Engineer: The target is a nucleotidyltransferase domain protein from Bacillota: MKNTELDYSELIDYLQVEKIIRYGTLSTQTSDLDLVIISDDFESMFVHKRLSVTKKYLKGNRKLDLICLTNDEYRKLKRNPNSFSVNILIKGELLYERRI

The starting nanobody, numbered sequentially along its chain, is: EVQLVESGGGLVQPGGSLRLSCAASGRISSINFMAWYRQAPGKGRELVAGIARGGSAAYADSVKGRFTISRDNAKNTLYLQMNSLRPEDTAVYYCAAFDEDSEFDDITGYVAPKYWGQGTLVTVSS

A model of the two together, with the target as the first chain:
């Protein structure tokens, strides 16, 4: 019943996570789990801090490739698209969304 | 609002080629992503290819190397060049557009396009 590939329960308890999105590269094979984590708690953090905090509270069997964004940074990505954003916005799969 | 009109569908032999066009009109300045979807009889709609305004593109695995998405910003037109067509490519092809308000669909888990065309039929048959 449980998805054992990724456990983000501790992360969403620790941060106010808005969304978790799984995205693929253009690769047809990968062992990495590519994730975008969206939280405004990242606003005061440098990139390495965002990564270290997020990795601490994610559990899974696969190597994680993380992109950690604030809501504003995610919004700007949608407005100024590049090859990376095409994969997130067109092919990305929502794993978690905070309900209000 | 935004209107999308597809053209270029038809009957073609296996191994043949077709080029689909999608003319966009209306308030298109907010449209940063466009895509082609298709729907075979009795199946759901599936992504074929997507493209950002700057030209970066992504493709479904089933069409990589055979199909090419492109856009002509001066003409506000999206294209899908389809080569090496196969019977399983038979479907109604839809042009679709996303804006910044496009959000993830609760049922599919993928982002739903905001705007759709009415579709153009492609039949690949001997």
């Amino acid at each position: 019943m449980k998805n054992t590939e990724l456990d983000y329960s501790e992360l969403i308890d620790y941060l106010q996570v808005e969304k978790i999105i799984r995205y693929g590269t253009l690769s047809t094979q990968t062992s990495d789990l590519d994730l975008v984590i969206i939280s405004d708690d990242f606003e005061s953090m440098f990139v390495h801090k965002r990564l270290s905090v997020t990795k601490k509270y994610l559990k899974g069997n696969r190597k994680l490739d993380l992109i950690c964004l604030t809501n504003d940074e995610y919004r700007k990505l949608k407005r100024n698209p590049n090859s990376f954003s095409v994969n997130i916005l067109i092919k990305g799969e929502l794993l978690y969304e905070r309900r209000i | 609002e935004v209107q999308l009109v597809e053209s270029g569908g038809g009957l073609v032999q296996p191994g043949g080629s077709l080029r689909l066009s999608c003319a966009a009109s209306g308030r298109i300045s907010s449209i940063n992503f466009m895509a082609w979807y298709r729907q075979a009889p009795g199946k759901g709609r599936e992504l074929v290819a997507g493209i950002a305004r700057g030209g970066s593109a992504a493709y479904a695995d089933s069409v990589k190397g055979r199909f090419t998405i492109s856009r002509d910003n001066a003409k506000n037109t999206l294209y899908l060049q389809m080569n090496s067509l196969r019977p399983e490519d038979t479907a109604v092809y839809y042009c679709a557009a996303f804006d910044e308000d496009s959000e993830f669909d609760d049922i599919t888990g993928y982002v739903a396009p905001k705007y759709w065309g009415q579709g153009t039929l492609v039949t690949v048959s001997s």

The structures and binding effects here, however plausible, are computed rather than measured.

Is the binder mutant F33I with F104L favourable or unfavourable for binding?

Analyst: Unfavourable, by prediction. The binder's Phe33, in CDR1, rests against target Lys78, Pro81, Ser85, Val86, Leu89 and Ile90, a mostly helical patch. Its Phe104, in CDR3, covers target strand residues Lys19, Ile21 and Leu94. The mutant has no reliable pose. Smaller aliphatic side chains may fill these sites poorly, but the edits cannot be judged separately here. The start remains the working design.

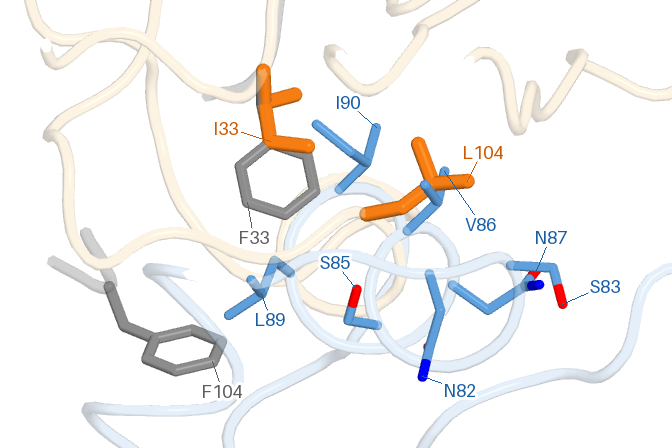
F33I with F104L, overlaid on the earlier pose near target Val86, Leu89 and Ile90, with old side chains gray, new ones orange and target residues blue. These views use one predicted model apiece and draw its polar contacts as dashes; the description keeps to bonds found in a majority of the models.

Engineer: True or false: R53W with F104I would favour binding.

Analyst: False; the pair is predicted to disfavour it. Binder Arg53, in CDR2, only grazes target Pro81, whereas Phe104 is well packed. Losing the ring is the likelier cause, though neither edit is isolated and the new contacts are uncertain.

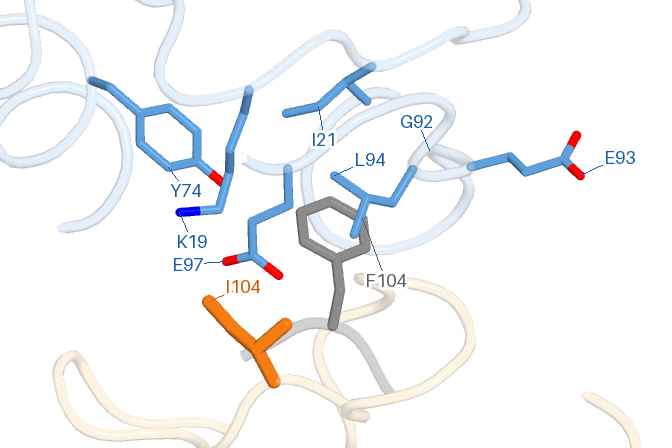
F104I, overlaid on the earlier pose beside target Lys19, Ile21 and Leu94.

Engineer: What is the expected outcome of G109P?

Analyst: Binding is likely impaired. The binder's Gly109, in CDR3, makes a backbone-to-backbone hydrogen bond with target Leu94. Proline lacks an amide hydrogen and restricts the backbone, either of which could spoil that pairing, but the mutant cannot be placed with confidence.

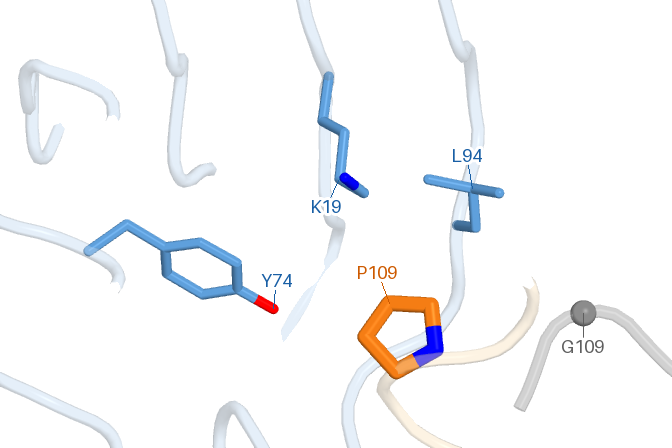
G109P, overlaid on the earlier pose near target Lys19, Tyr74 and Leu94.

Engineer: Quick check on F104K: gain, loss, or wash?

Analyst: A predicted loss, with no dependable pose. Lysine puts a flexible, charged chain where a ring lay against target Ile21 and Leu94. That probably sacrifices hydrophobic packing, and target Lys19 may repel it too.

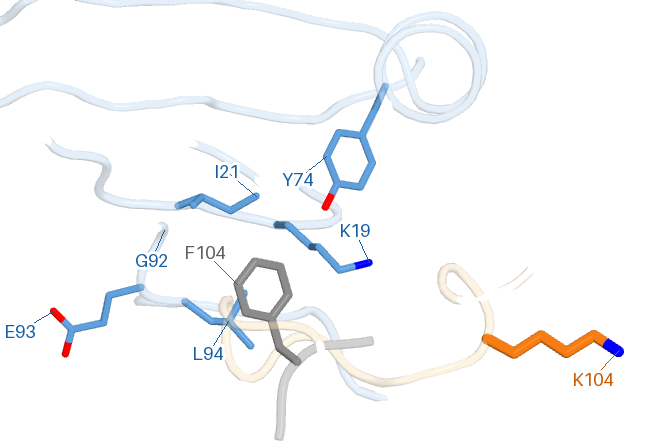
F104K, overlaid on the earlier pose beside target Lys19, Ile21 and Leu94.

Engineer: Suppose F33Q were present. Would this be a poorer binder?

Analyst: Yes, a poorer one is expected. The binder's Phe33 meets a largely nonpolar surface that includes target Val86, Leu89 and Ile90. Where glutamine would sit is unresolved, but its polar amide seems ill suited to replace a ring there.

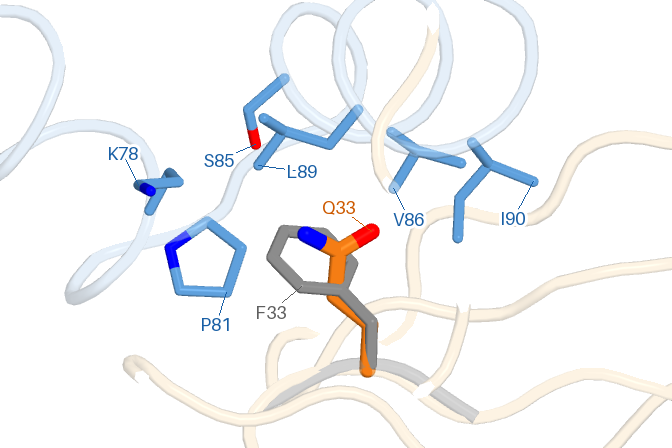
F33Q, overlaid on the earlier pose by target Pro81, Val86, Leu89 and Ile90.

Engineer: What is the net effect of G109K?

Analyst: A net loss in predicted binding. Lysine retains the amide hydrogen that proline lacks, yet it also yields no trustworthy pose. This suggests that pairing with target Leu94 depends on glycine's small size or backbone freedom.

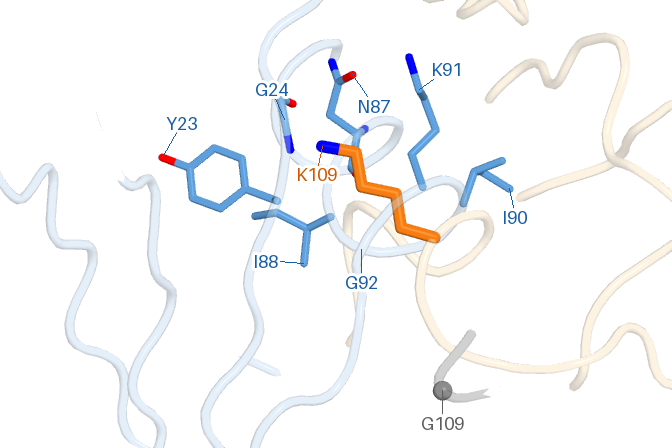
G109K, overlaid on the earlier pose near target Ile90, Lys91 and Gly92.

Engineer: Is S56G favourable or unfavourable?

Analyst: Favourable, as modelled. Binder Ser56, in CDR2, lies against target Ser83 and hydrogen-bonds to its backbone. Glycine gives that up and only brushes target Asn82, Ser83 and Val86. The contacts do not explain the gain, though a more flexible turn might settle more comfortably. S56G joins the working design.

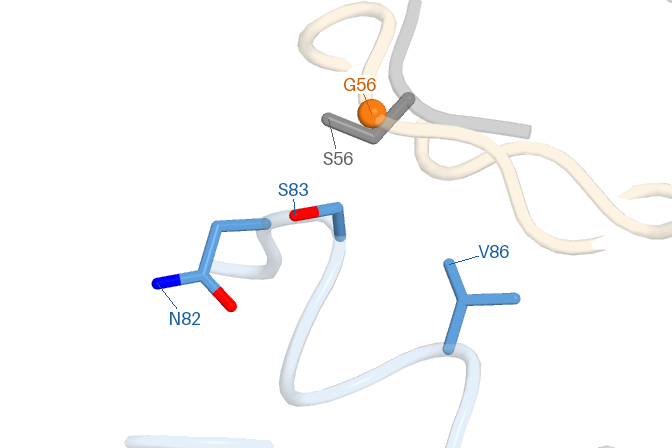
S56G beside target Asn82, Ser83 and Val86.

Engineer: True or false: adding I51V would favour binding.

Analyst: False; predicted binding is about the same. Binder Ile51, in CDR2, just reaches target Val86, and valine makes only glancing contact with Val86 and Ile90. One methyl group seems to matter little in so marginal a contact. Ile51 stays.

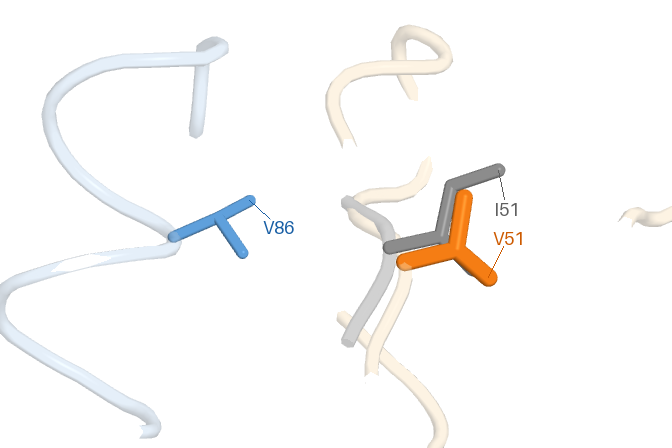
I51V near target Val86.

Engineer: Report the expected outcome of Y110E.

Analyst: Likely comparable to the working design. The binder's Tyr110, in CDR3, lies along target Lys91, Gly92 and Glu93, while glutamate only skims Gly92. Elsewhere, binder Glu103 gains packing against target Lys19 and a hydrogen bond to target Tyr74, and binder Lys64 nears the like-charged target Lys91. These changes may cancel out. Tyr110 is retained.

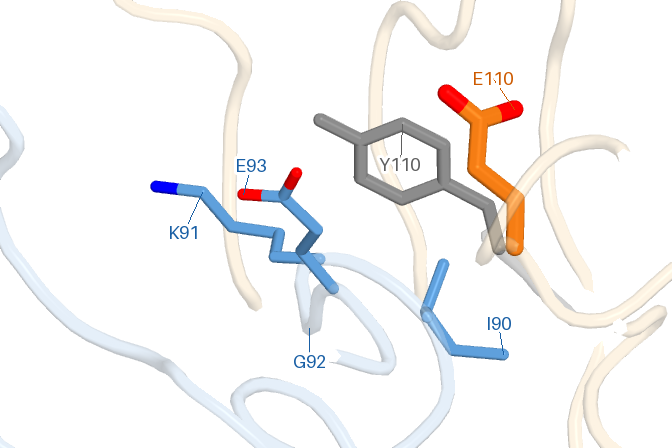
Y110E beside target Lys91, Gly92 and Glu93.

Engineer: A52F with E100Y: gain, loss, or wash?

Analyst: A large predicted loss, without a credible pose. Binder Ala52, in CDR2, fits against target Pro81 and Asn82, where a ring may be too bulky. Binder Glu100, in CDR3, hydrogen-bonds through its backbone to target Lys78 and forms a salt bridge with target Arg79, which tyrosine cannot keep. Either edit, or both, could be responsible.

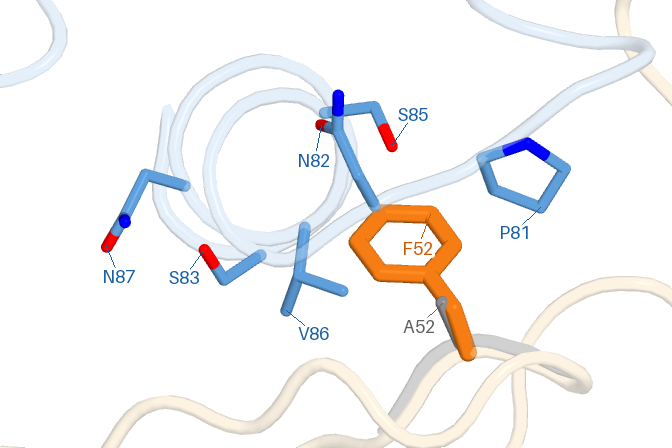
A52F, overlaid on the earlier pose near target Pro81, Asn82 and Val86.

Engineer: Suppose F104I were the only edit to the working design. Would it bind more poorly?

Analyst: Yes, far more poorly, by prediction. Isoleucine's contacts are uncertain, but being hydrophobic is evidently not enough. The surface formed by target Lys19, Ile21 and Leu94 appears to prefer a broad, flat ring to a short, branched chain.

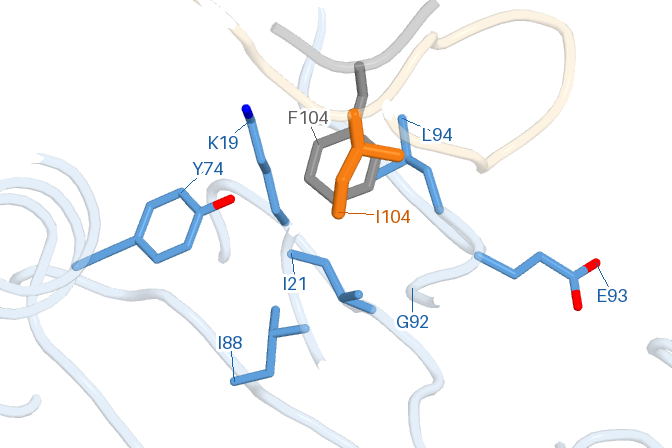
F104I among target Lys19, Ile21, Tyr74 and Leu94.

Engineer: What is the net effect of G109N?

Analyst: A large net loss in computed binding, and no convincing placement. Asparagine tolerates some of the unusual backbone angles open to glycine, yet it loses ground, as proline and lysine do. Perhaps any side chain disturbs the loop's close approach to target Leu94.

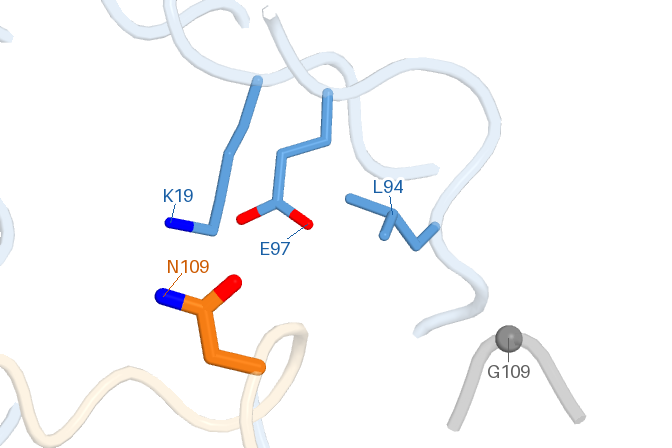
G109N, overlaid on the earlier pose near target Lys19, Leu94 and Glu97.

Engineer: Is E100A with Y110M favourable or unfavourable?

Analyst: Strongly unfavourable in the prediction, with the pose unresolved. Alanine cannot form the salt bridge to target Arg79, and methionine replaces the ring along target Lys91 to Glu93. Since Y110E is tolerated and both mutants lacking binder Glu100 fare badly, suspicion falls on the lost salt bridge, though no mutant isolates it.

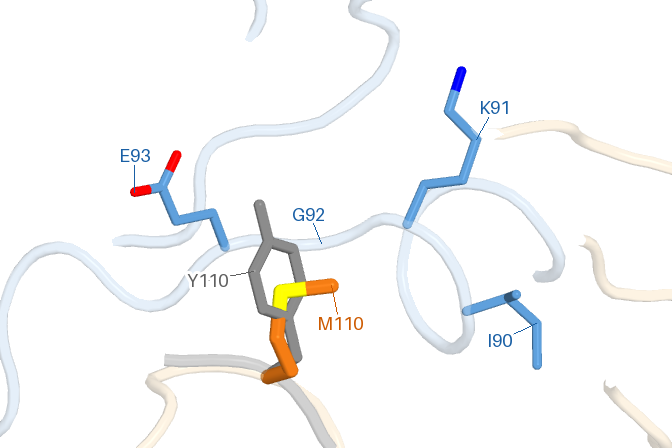
Y110M beside target Lys91, Gly92 and Glu93.

Engineer: True or false: V111L would favour binding.

Analyst: True, and the predicted gain is large. Binder Val111, in CDR3, sits against target Leu89, and so does leucine. Its longer reach may give a snugger hydrophobic fit, but the contacts alone do not explain so large an effect. Binder Lys64 also comes close to target Lys91, which is unlikely to help. V111L is carried forward.

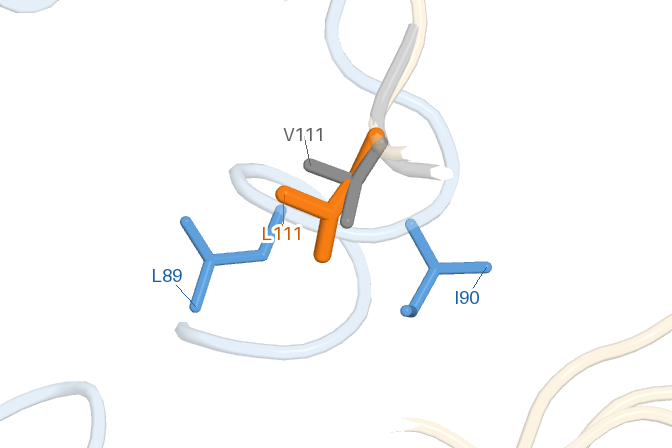
V111L beside target Leu89 and Ile90.

Engineer: What outcome is expected for I107D?

Analyst: Binding is likely comparable. Neither isoleucine nor aspartate at this CDR3 position keeps a consistent contact with the target, which probably explains why such different chemistry is tolerated. The working design keeps Ile107.

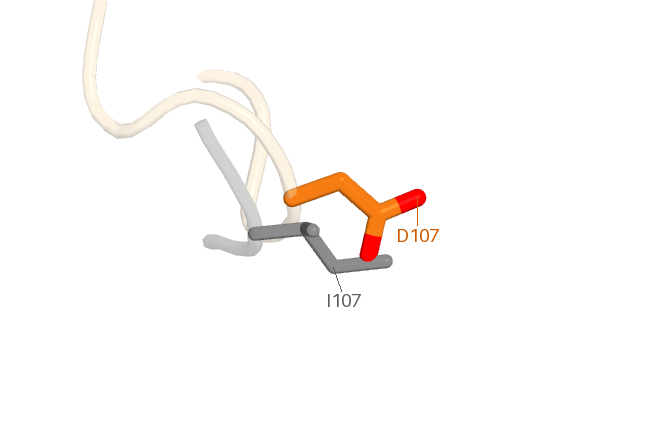
I107D, with no target residue close enough to be drawn.

Engineer: Quick check on R53T with D106H: gain, loss, or wash?

Analyst: A predicted gain. Binder Asp106, in CDR3, sits near target Glu97, placing negative charges together. Histidine instead rests against Glu97 and hydrogen-bonds to both it and target Arg99. In CDR2, binder Arg53 lightly touches target Arg79 and Pro81, and threonine keeps only the touch on Pro81. Binder Gly55 also gains a backbone hydrogen bond with target Ser83.

Trading repulsion for hydrogen bonds is a plausible cause, but removing a positive charge near Arg79 could help too, so neither edit takes sole credit. Both enter the working design.

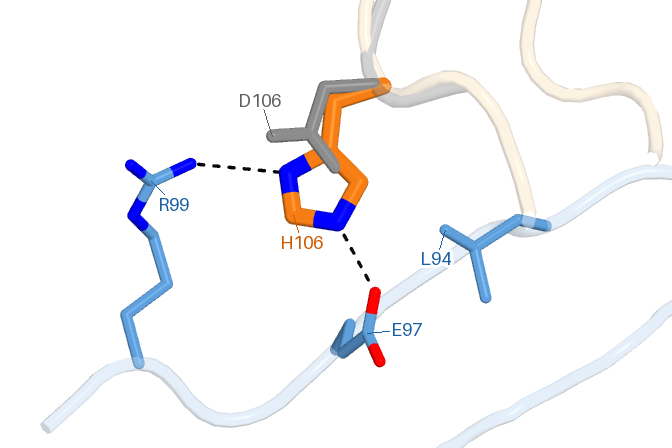
D106H near target Leu94, Glu97 and Arg99.

Engineer: Suppose F33S were present. Would this be a poorer binder?

Analyst: Yes, as modelled. The binder's Phe33 covers target Pro81, Ser85, Val86, Leu89 and Ile90, while serine scarcely reaches Pro81 and Ile90. Other contacts shift: binder Ala52 trades target Asn82 for Val86, binder Ala58 trades target Val86 for Asn87, and binder Tyr110 picks up target Lys91. Binder Gly55 loses its bond to target Ser83. The rearrangement apparently cannot make up for the missing ring, so Phe33 stays.

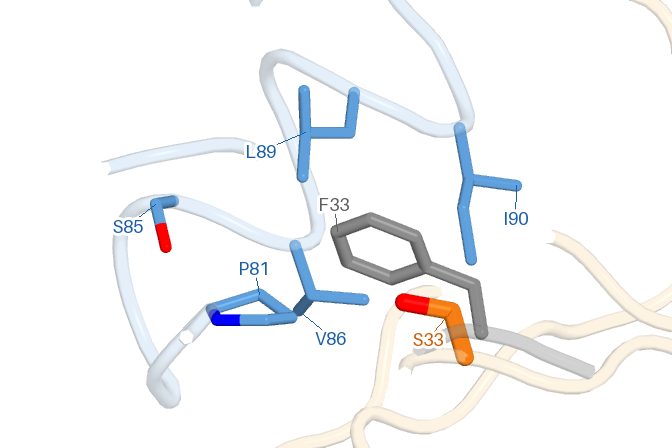
F33S by target Pro81, Ser85, Val86, Leu89 and Ile90.

Engineer: Which design ranks best overall?

Analyst: The one carrying R53T, S56G, D106H and V111L. It is predicted to bind far better than the start, and its interface is modelled with confidence.

Its sequence is: EVQLVESGGGLVQPGGSLRLSCAASGRISSINFMAWYRQAPGKGRELVAGIATGGGAAYADSVKGRFTISRDNAKNTLYLQMNSLRPEDTAVYYCAAFDEDSEFDHITGYLAPKYWGQGTLVTVSS

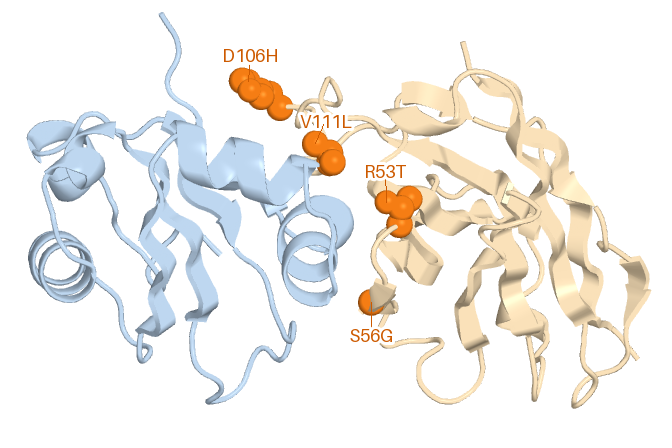
The whole final complex, with the target pale blue, the binder pale orange and side chains that differ from the start as orange spheres.

Engineer: What does this target want from a binder?

Analyst: The predictions favour aromatic anchors on the binder: Phe33 on the target's helical patch around Val86, Leu89 and Ile90, and Phe104 on its strand residues Lys19, Ile21 and Leu94. They strongly prefer leucine to valine at binder position 111, against target Leu89.

They also favour small residues where the chains run close. Binder Gly109 pairs with the backbone of target Leu94, glycine beats serine at 56, and binder Gly54 and Gly55 bond to the backbones of target Pro81 and Ser83. On the evidence of paired edits only, they favour keeping binder Ala52 small, Glu100 opposite target Arg79, and His106, alongside Thr53, in place of an acid near target Glu97.

Binder positions 51, 107 and 110 each tolerate the single edit tried. What the predictions argue against is a smaller or polar replacement for either phenylalanine anchor, a side chain at 109 and, less certainly, bulk at 52 or loss of the acid at 100.